# Antibody substitutions against a 4Fe-4S ferredoxin-type protein

The target was a 4Fe-4S ferredoxin-type domain-containing protein from the DPANN group: MADKKIYKIVYDKGKCIGAANCVQVAPDTWELDKDGLAKAKKVTFTDEELDKQLKAAKSCPTHAISIVGPDGKKIV

Starting Fv, with heavy (HC) and light (LC) chains each numbered sequentially: VH: QVQLVQSGAEVKKPGASVKVSCKVSGYTSSRSVDHWVRQAPGKGLEWMGGFARKIREPIYAQKFQGRVTMTEDTSTDTAYMELSSLRSEDTAVYYCATSPPGPNWFDRLDPWGQGTLVTVSS VL: QSVVTQPPSVSAAPGQKVTISCSGSSSNIGLFAVSWYQQLPGTAPKLLIYDNNKRASGIPDRFSGSKSGTSATLGITGLQTGDEADYYCGTTDIDSSPVVFGGGTKLTVL

This is the structural model for those sequences.
Amino acid sequence: MADKKIYKIVYDKGKCIGAANCVQVAPDTWELDKDGLAKAKKVTFTDEELDKQLKAAKSCPTHAISIVGPDGKKIV
Amino acid sequence: QVQLVQSGAEVKKPGASVKVSCKVSGYTSSRSVDHWVRQAPGKGLEWMGGFARKIREPIYAQKFQGRVTMTEDTSTDTAYMELSSLRSEDTAVYYCATSPPGPNWFDRLDPWGQGTLVTVSS
Amino acid sequence: QSVVTQPPSVSAAPGQKVTISCSGSSSNIGLFAVSWYQQLPGTAPKLLIYDNNKRASGIPDRFSGSKSGTSATLGITGLQTGDEADYYCGTTDIDSSPVVFGGGTKLTVL
Repeated sequence: MADKKIYKIVYDKGKCIGAANCVQVAPDTWELDKDGLAKAKKVTFTDEELDKQLKAAKSCPTHAISIVGPDGKKIV
Repeated sequence: QVQLVQSGAEVKKPGASVKVSCKVSGYTSSRSVDHWVRQAPGKGLEWMGGFARKIREPIYAQKFQGRVTMTEDTSTDTAYMELSSLRSEDTAVYYCATSPPGPNWFDRLDPWGQGTLVTVSS
Repeated sequence: QSVVTQPPSVSAAPGQKVTISCSGSSSNIGLFAVSWYQQLPGTAPKLLIYDNNKRASGIPDRFSGSKSGTSATLGITGLQTGDEADYYCGTTDIDSSPVVFGGGTKLTVL
């Protein structure tokens, strides 16, 4: 296989209320900063993580997290 | 210390709207969420949504999307829930509750208001 | 119907102990904290337990909570007639709602 599909995490910190659901679902990607708001440890991932990353994005009650597919279209 | 006092009982006809108020007294955080939960007679608790004070935006349960409006007036520390296009199935006690800031904002509803009975009948 | 389930009723004698279960899935209890509420007849719900096992202010230690896998349990020891109430668990569900409640359990103290 010549290429892996690359997904992008898009995060709007202004929408975060600090529920930390994303940290519970994907602690390797999300942590809380000193203000108690989510901070991304990385901004891209490959197919192997897609299910986990979609769950983390869907878990956010204020929809602060979006996933953009390899084609540049928003998946969630 | 913190108390939530709700507006009085209401009787409405099908198709009308109702707006319930919830006055917060005592100290609350600007990062609190003002929740609304209803309970039909003899039934369980149903979360309708909440108003996230930090971002000044509501979060609605999908079932109520399009029929409910939740707001908060900071000058009077009063939360409001308005439900439109009322049906007999909307007869319930409507509660407000708060949750504190921090992780697990949605698992800690404390305190609760006394409840507001809304009766929808012809 | 809620994505988390509770038995509709339980009963025990004064002084005994009882447990109330809250059964869910990997999309709710398996990932997120569980809370428990007591609703005495004719009153608003009151928070008993949050963050799985932490007691709310003023709640006596005969109330306890625990979580294992996709299930949570409220324990009440030294039952009193005043404990007769409806009990609700609450949690987050990824797929349906930031707050979901179980259907409630009526506790009768006989």

Every structure and binding outcome here came from computation rather than experiment.

## Mutant 1

HC p.Lys54Arg was paired with LC p.Ala33Ser. Lys54, in CDR-H2, had hydrogen-bonded to the target's Cys16 backbone and rested on its Leu37; Ala33, in CDR-L1, had no steady contact. The mutant was predicted to bind more strongly than the starting design and became the parent. Arg54 kept the lysine's contacts and Ser33 made no steady ones, leaving the gain unexplained.

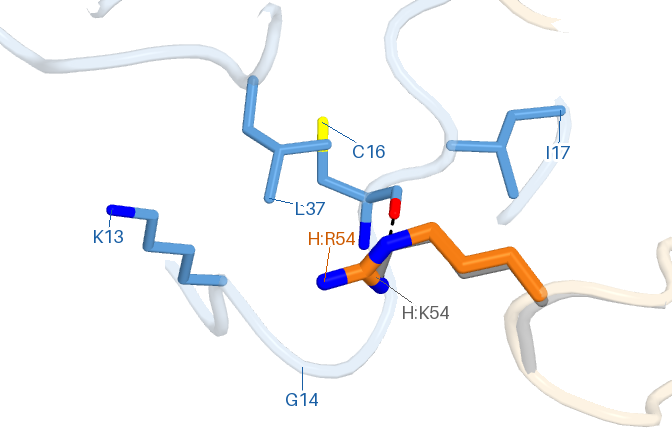
HC p.Lys54Arg near target Gly14, Cys16 and Leu37, with the old side chain gray, the new orange and the target blue. Only one of the repeated predictions is pictured each time, with dashes for its possible hydrogen bonds; the text goes by what most predictions agree on, which may be fewer bonds.

## Mutant 2

HC p.Ile55Gln replaced a residue lying against target Lys15, Ile17 and Thr62, and HC p.Pro103Thr a CDR-H3 proline on target Leu32. Modelled recognition was far poorer than the parent's. Gln55 bonded to the target's Cys16 backbone but left Lys15 and Thr62, and Thr103 left Leu32. HC Arg54 and Asn104 also lost hydrogen bonds. The new polar contact apparently could not repay these losses.

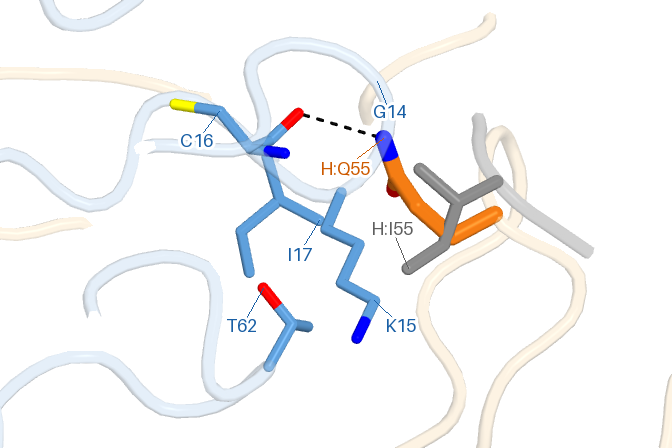
HC p.Ile55Gln with target Lys15, Cys16, Ile17 and Thr62.

## Mutant 3

HC p.Trp105Arg removed a ring from target Ile17, Ala19 and Pro61, while LC p.Ile94Val shortened a CDR-L3 residue touching target Lys55. Together they strengthened predicted binding, and both were kept. Arg105 hydrogen-bonded to the target's Ile17 backbone, and HC Phe106 settled onto Ile17 and Ala19. Val94 reached target Lys58 and Ser59 as well as Lys55. Shedding bulk may have allowed a closer fit at either site.

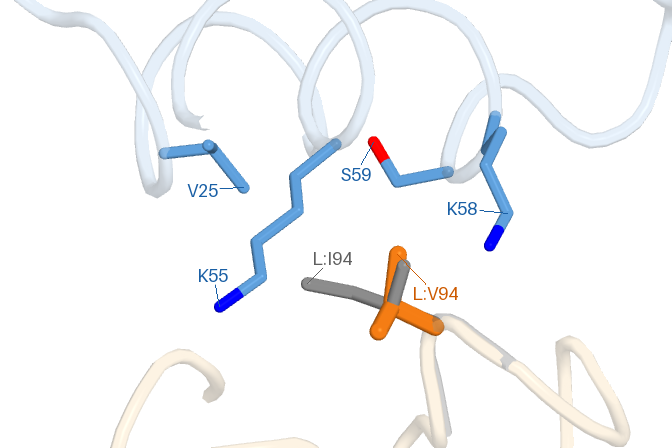
LC p.Ile94Val with target Lys55, Lys58 and Ser59.

## Mutant 4

Next came HC p.Phe106Asn and LC p.Ser33Thr. Phe106 had covered target Ile17, Ala19 and Pro61, and the Ser33 backbone had bonded to target Gln24. Versus the parent, this was probably the weaker binder. Thr33 preserved the bond, but Asn106 only grazed the target. A small amide seemed a poor replacement for a ring on this nonpolar patch.

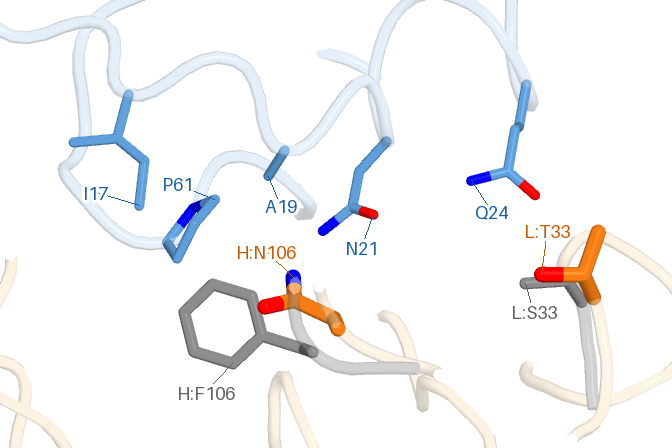
HC p.Phe106Asn and LC p.Ser33Thr with target Ile17, Ala19, Gln24 and Pro61.

## Mutant 5

HC p.Pro103Glu and HC p.Phe106Asp put acids where proline had met target Leu32 and phenylalanine had met target Ile17, Ala19 and Pro61. The mutant was modelled as a weaker binder than its parent. Neither acid made steady contact, plausibly because carboxylates prefer water to hydrophobic surfaces.

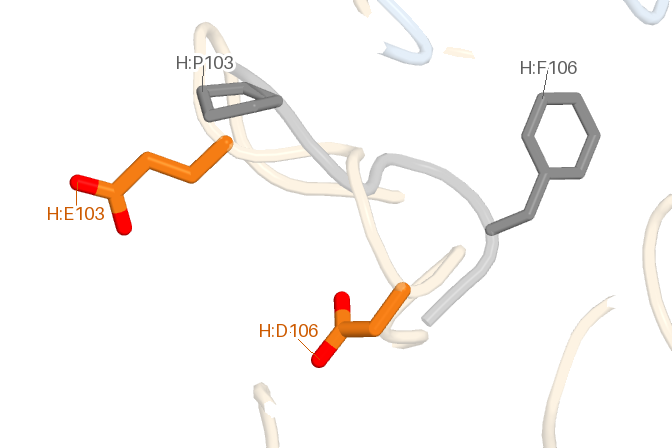
HC p.Phe106Asp and p.Pro103Glu, with the old binder laid onto the new pose and no target residue close enough to draw.

## Mutant 6

HC p.Arg31Lys changed a CDR-H1 residue bonded to the target's Asp35 backbone, and LC p.Phe32Tyr a CDR-L1 ring against target Asn21, Gln24, Val25 and Ser59. The pair was predicted to leave a much poorer binder. Both new residues retained those contacts. HC Arg54 slipped off target Ile17, but that hardly explained so large a drop.

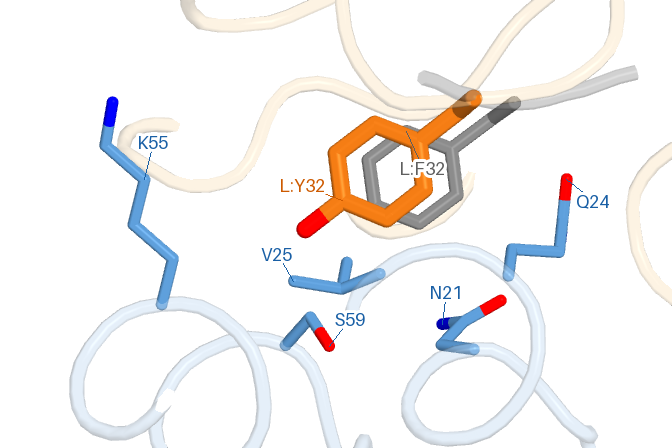
LC p.Phe32Tyr with target Asn21, Gln24, Val25 and Ser59.

## Mutant 7

HC p.Ile59Tyr and LC p.Pro98Leu altered residues that both leaned on target Pro61, with Ile59 also touching target Thr62. Binding was expected to be far weaker than the parent's. Both replacements still met Pro61, but Tyr59 lost Thr62. Larger side chains may have fitted poorly here, and leucine also gave up proline's backbone constraint.

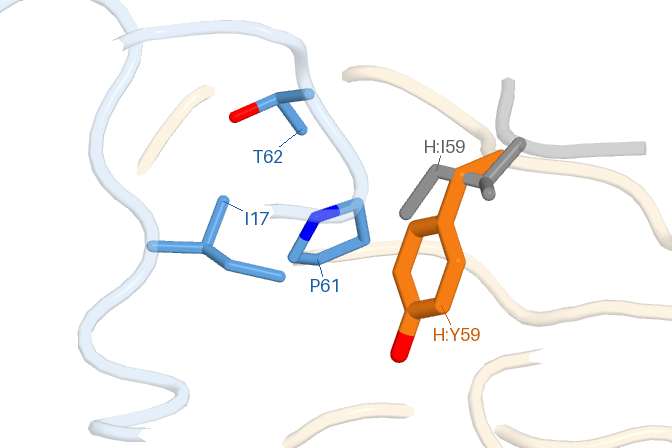
HC p.Ile59Tyr with target Ile17, Pro61 and Thr62.

## Mutant 8

LC p.Phe32Val shrank the residue on target Asn21, Gln24, Val25 and Ser59, while LC p.Val94His enlarged the one on target Lys55, Lys58 and Ser59. Predicted recognition fell far below the parent's. Val32 lost Val25 and Ser59, although LC Leu31 moved onto target Val25 and Lys55. His94 kept the same neighbours. Valine may have been too short at 32, or histidine ill-suited to the lysines.

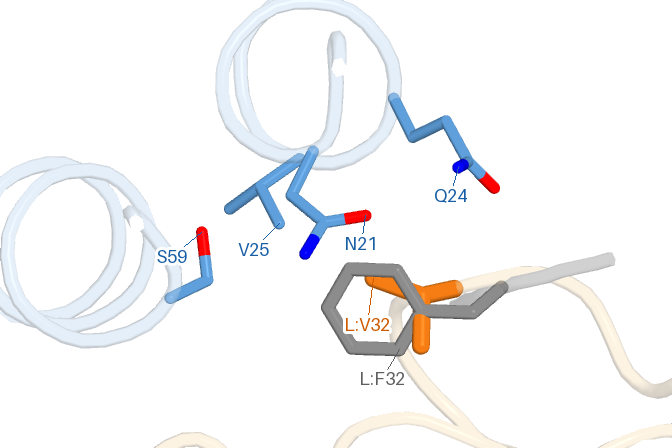
LC p.Phe32Val with target Asn21, Gln24, Val25 and Ser59.

## Mutant 9

HC p.Val33Ile extended a residue that brushed target Ile17, and LC p.Pro98Lys replaced the proline on target Pro61. These substitutions weakened binding in the model. Ile33 remained peripheral, Lys98 found no steady partner, and HC Arg54 and Phe106 came off target Ile17. Lost nonpolar packing was a likely cost.

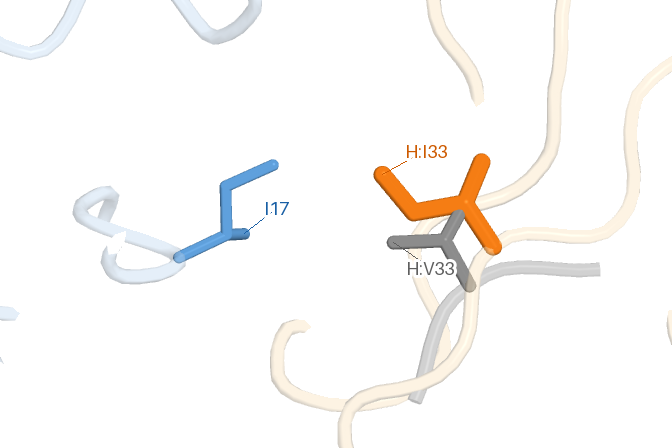
HC p.Val33Ile with target Ile17.

## Mutant 10

HC p.Gly102Thr added a side chain where CDR-H3 had skimmed target Gly18. LC p.Phe32Ile replaced the ring on target Asn21, Gln24, Val25 and Ser59. Versus the parent, this was probably the stronger binder, and it became the new parent.

Thr102 packed against target Gly36, and HC Asn104 gained a main-chain hydrogen bond with target Gly18 while losing its bond to Gln24. Ile32 gave up Ser59 but, unlike valine, held Val25. LC Leu31 also reached target Val25 and Lys55. The gain may have come from better seating of either loop.

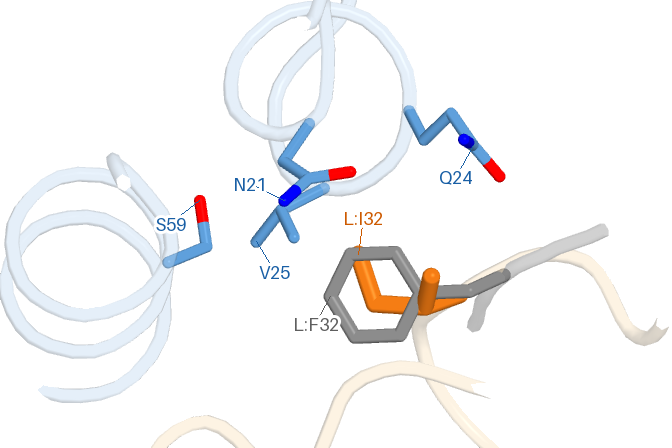
LC p.Phe32Ile with target Asn21, Gln24, Val25 and Ser59.

## Mutant 11

HC p.Arg105Val replaced an arginine by now only brushing target Ala19 and Gln24, and LC p.Ile32Phe restored the ring against target Asn21, Gln24 and Val25. The mutant was modelled as a far weaker binder. Val105 packed on target Ala19 and Phe32 regained target Ser59, but the HC Asn104 bond to target Gly18 and the LC Ser33 side-chain bond to target Gln24 disappeared. Those bonds perhaps mattered more than the added packing.

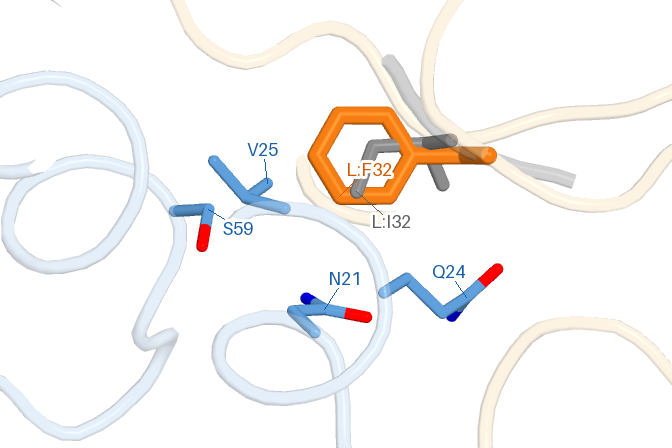
LC p.Ile32Phe with target Asn21, Gln24, Val25 and Ser59.

## Mutant 12

HC p.Ile55Ser and LC p.Val94Ala trimmed residues resting, respectively, on target Lys15, Ile17 and Thr62 and on target Lys58 and Ser59. They were predicted to leave a far poorer binder than the parent. Ser55 merely grazed target Gly14, and Ala94 kept only Ser59. The LC Asp95 salt bridge to target Lys58 and the HC Asn104 bond to target Gly18 also broke. Both side chains were probably too small to fill their sites.

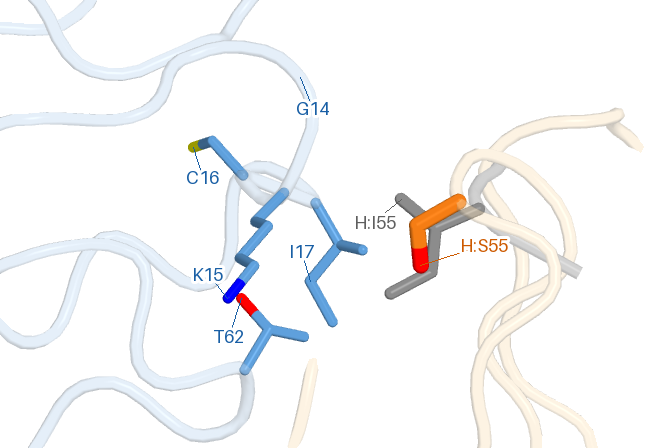
HC p.Ile55Ser with target Gly14, Lys15, Ile17 and Thr62.

## Mutant 13

HC p.Ile55Lys again changed the residue on target Lys15, Ile17 and Thr62, now with LC p.Leu31Thr at the contact with target Val25 and Lys55. Weaker binding than the parent's was expected. Thr31 kept its partners. HC Lys55 bonded to the target's Gly14 backbone and held Ile17, but left Lys15 and Thr62, while HC Arg54 swapped its backbone bond from target Cys16 to Asp35. As with glutamine and serine, a polar residue seemed unable to reproduce isoleucine's packing.

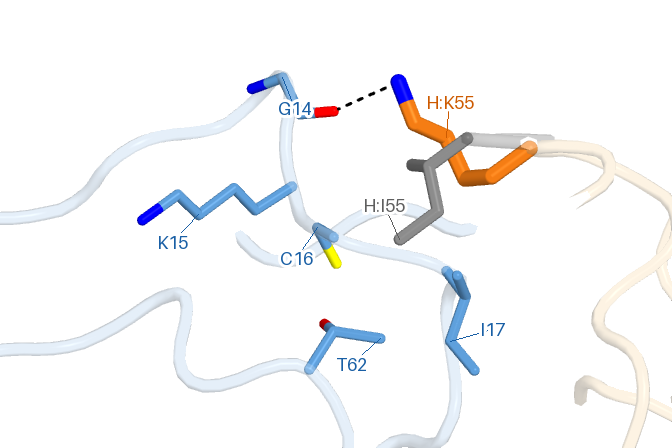
HC p.Ile55Lys with target Gly14, Lys15, Ile17 and Thr62.

## Mutant 14

LC p.Ile32Asn and LC p.Ser33Asp changed neighbours in CDR-L1. Ile32 had lain against target Asn21, Gln24 and Val25, and Ser33 had bonded to Gln24 through both backbone and side chain. Computed recognition was much poorer than the parent's. Asn32 hydrogen-bonded to Gln24 but abandoned the packing, and Asp33 lost the side-chain bond. Both losses plausibly contributed.

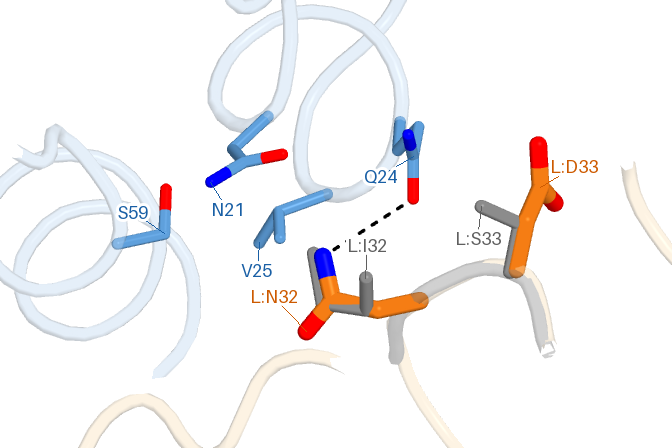
LC p.Ile32Asn and p.Ser33Asp with target Asn21, Gln24 and Val25.

## Mutant 15

LC p.Ser33Thr altered the serine bonded to target Gln24, and LC p.Thr92Gly a CDR-L3 residue in glancing contact with target Asn21 and Ser59. The combination weakened predicted binding. Gly92 made no steady contact, Thr33 touched Gln24 without hydrogen-bonding, and LC Ile32 lost Gln24. In this parent, the extra methyl may have disturbed the local geometry.

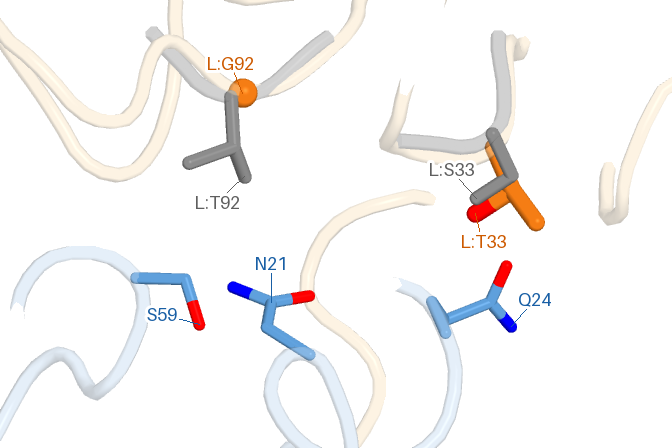
LC p.Ser33Thr and p.Thr92Gly with target Asn21, Gln24 and Ser59.

## Mutant 16

LC p.Ser33Leu and LC p.Val94Trp enlarged the residues at target Gln24 and at target Lys58 and Ser59, respectively. Versus the parent, this was probably a far weaker binder. Leu33 touched Gln24 but lost the hydrogen bonds. Trp94 added target Lys55, yet LC Leu31 left target Val25 and Lys55, and HC Ile59 left target Pro61. The added bulk may have displaced these residues.

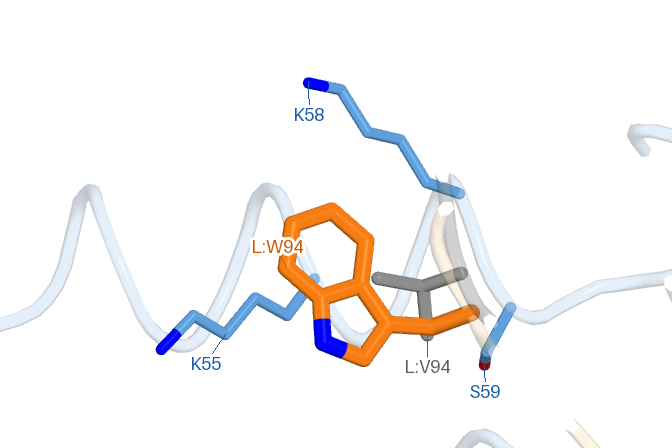
LC p.Val94Trp with target Lys55, Lys58 and Ser59.

## The final design

Mutant 10 was the best overall, with a confidently modelled interface and far better predicted binding than the start. It carried HC p.Lys54Arg, p.Gly102Thr and p.Trp105Arg, and LC p.Phe32Ile, p.Ala33Ser and p.Ile94Val.

Final sequence: VH: QVQLVQSGAEVKKPGASVKVSCKVSGYTSSRSVDHWVRQAPGKGLEWMGGFARRIREPIYAQKFQGRVTMTEDTSTDTAYMELSSLRSEDTAVYYCATSPPTPNRFDRLDPWGQGTLVTVSS VL: QSVVTQPPSVSAAPGQKVTISCSGSSSNIGLISVSWYQQLPGTAPKLLIYDNNKRASGIPDRFSGSKSGTSATLGITGLQTGDEADYYCGTTDVDSSPVVFGGGTKLTVL

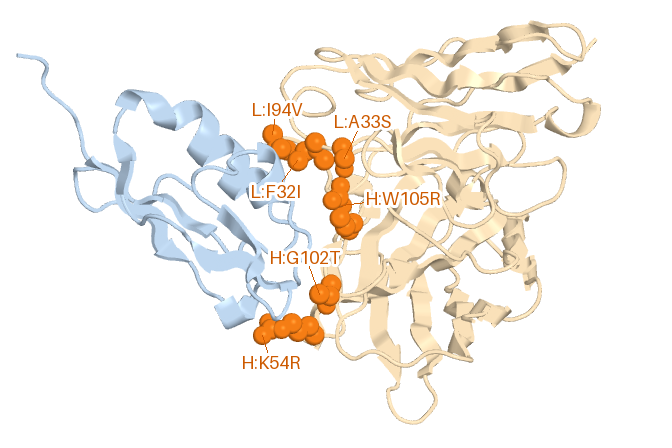
The final complex, with the target pale blue, the binder pale orange and side chains differing from the start as orange spheres.

## What the target wanted

Because substitutions came in pairs, preferences at single positions remained inferences.

The predictions favored nonpolar cover for the target's loops: HC Ile55 and Phe106 around target Ile17, HC Ile59, HC Phe106 and LC Pro98 around target Pro61, and HC Pro103 on target Leu32. Hydrogen bonds to the target's backbone accompanied this packing, from HC Arg31 to Asp35, HC Arg54 to Gly14 and Cys16, and HC Asn104 to Gly18. The best design also had a compact threonine at HC 102, against target Gly36, and arginine at HC 105, despite its limited contact.

Against the target's helices, the predictions favored moderate size: LC Leu31 and Ile32 on target Val25, a small LC Ser33 bonding to target Gln24, and LC Val94 beside the salt bridge from LC Asp95 to target Lys58.

They disfavored polar or charged replacements at HC 55, 103 and 106, anything larger than serine at LC 33, and rings or alanine at LC 94. A new hydrogen bond did not rescue mutants that had lost their nonpolar packing.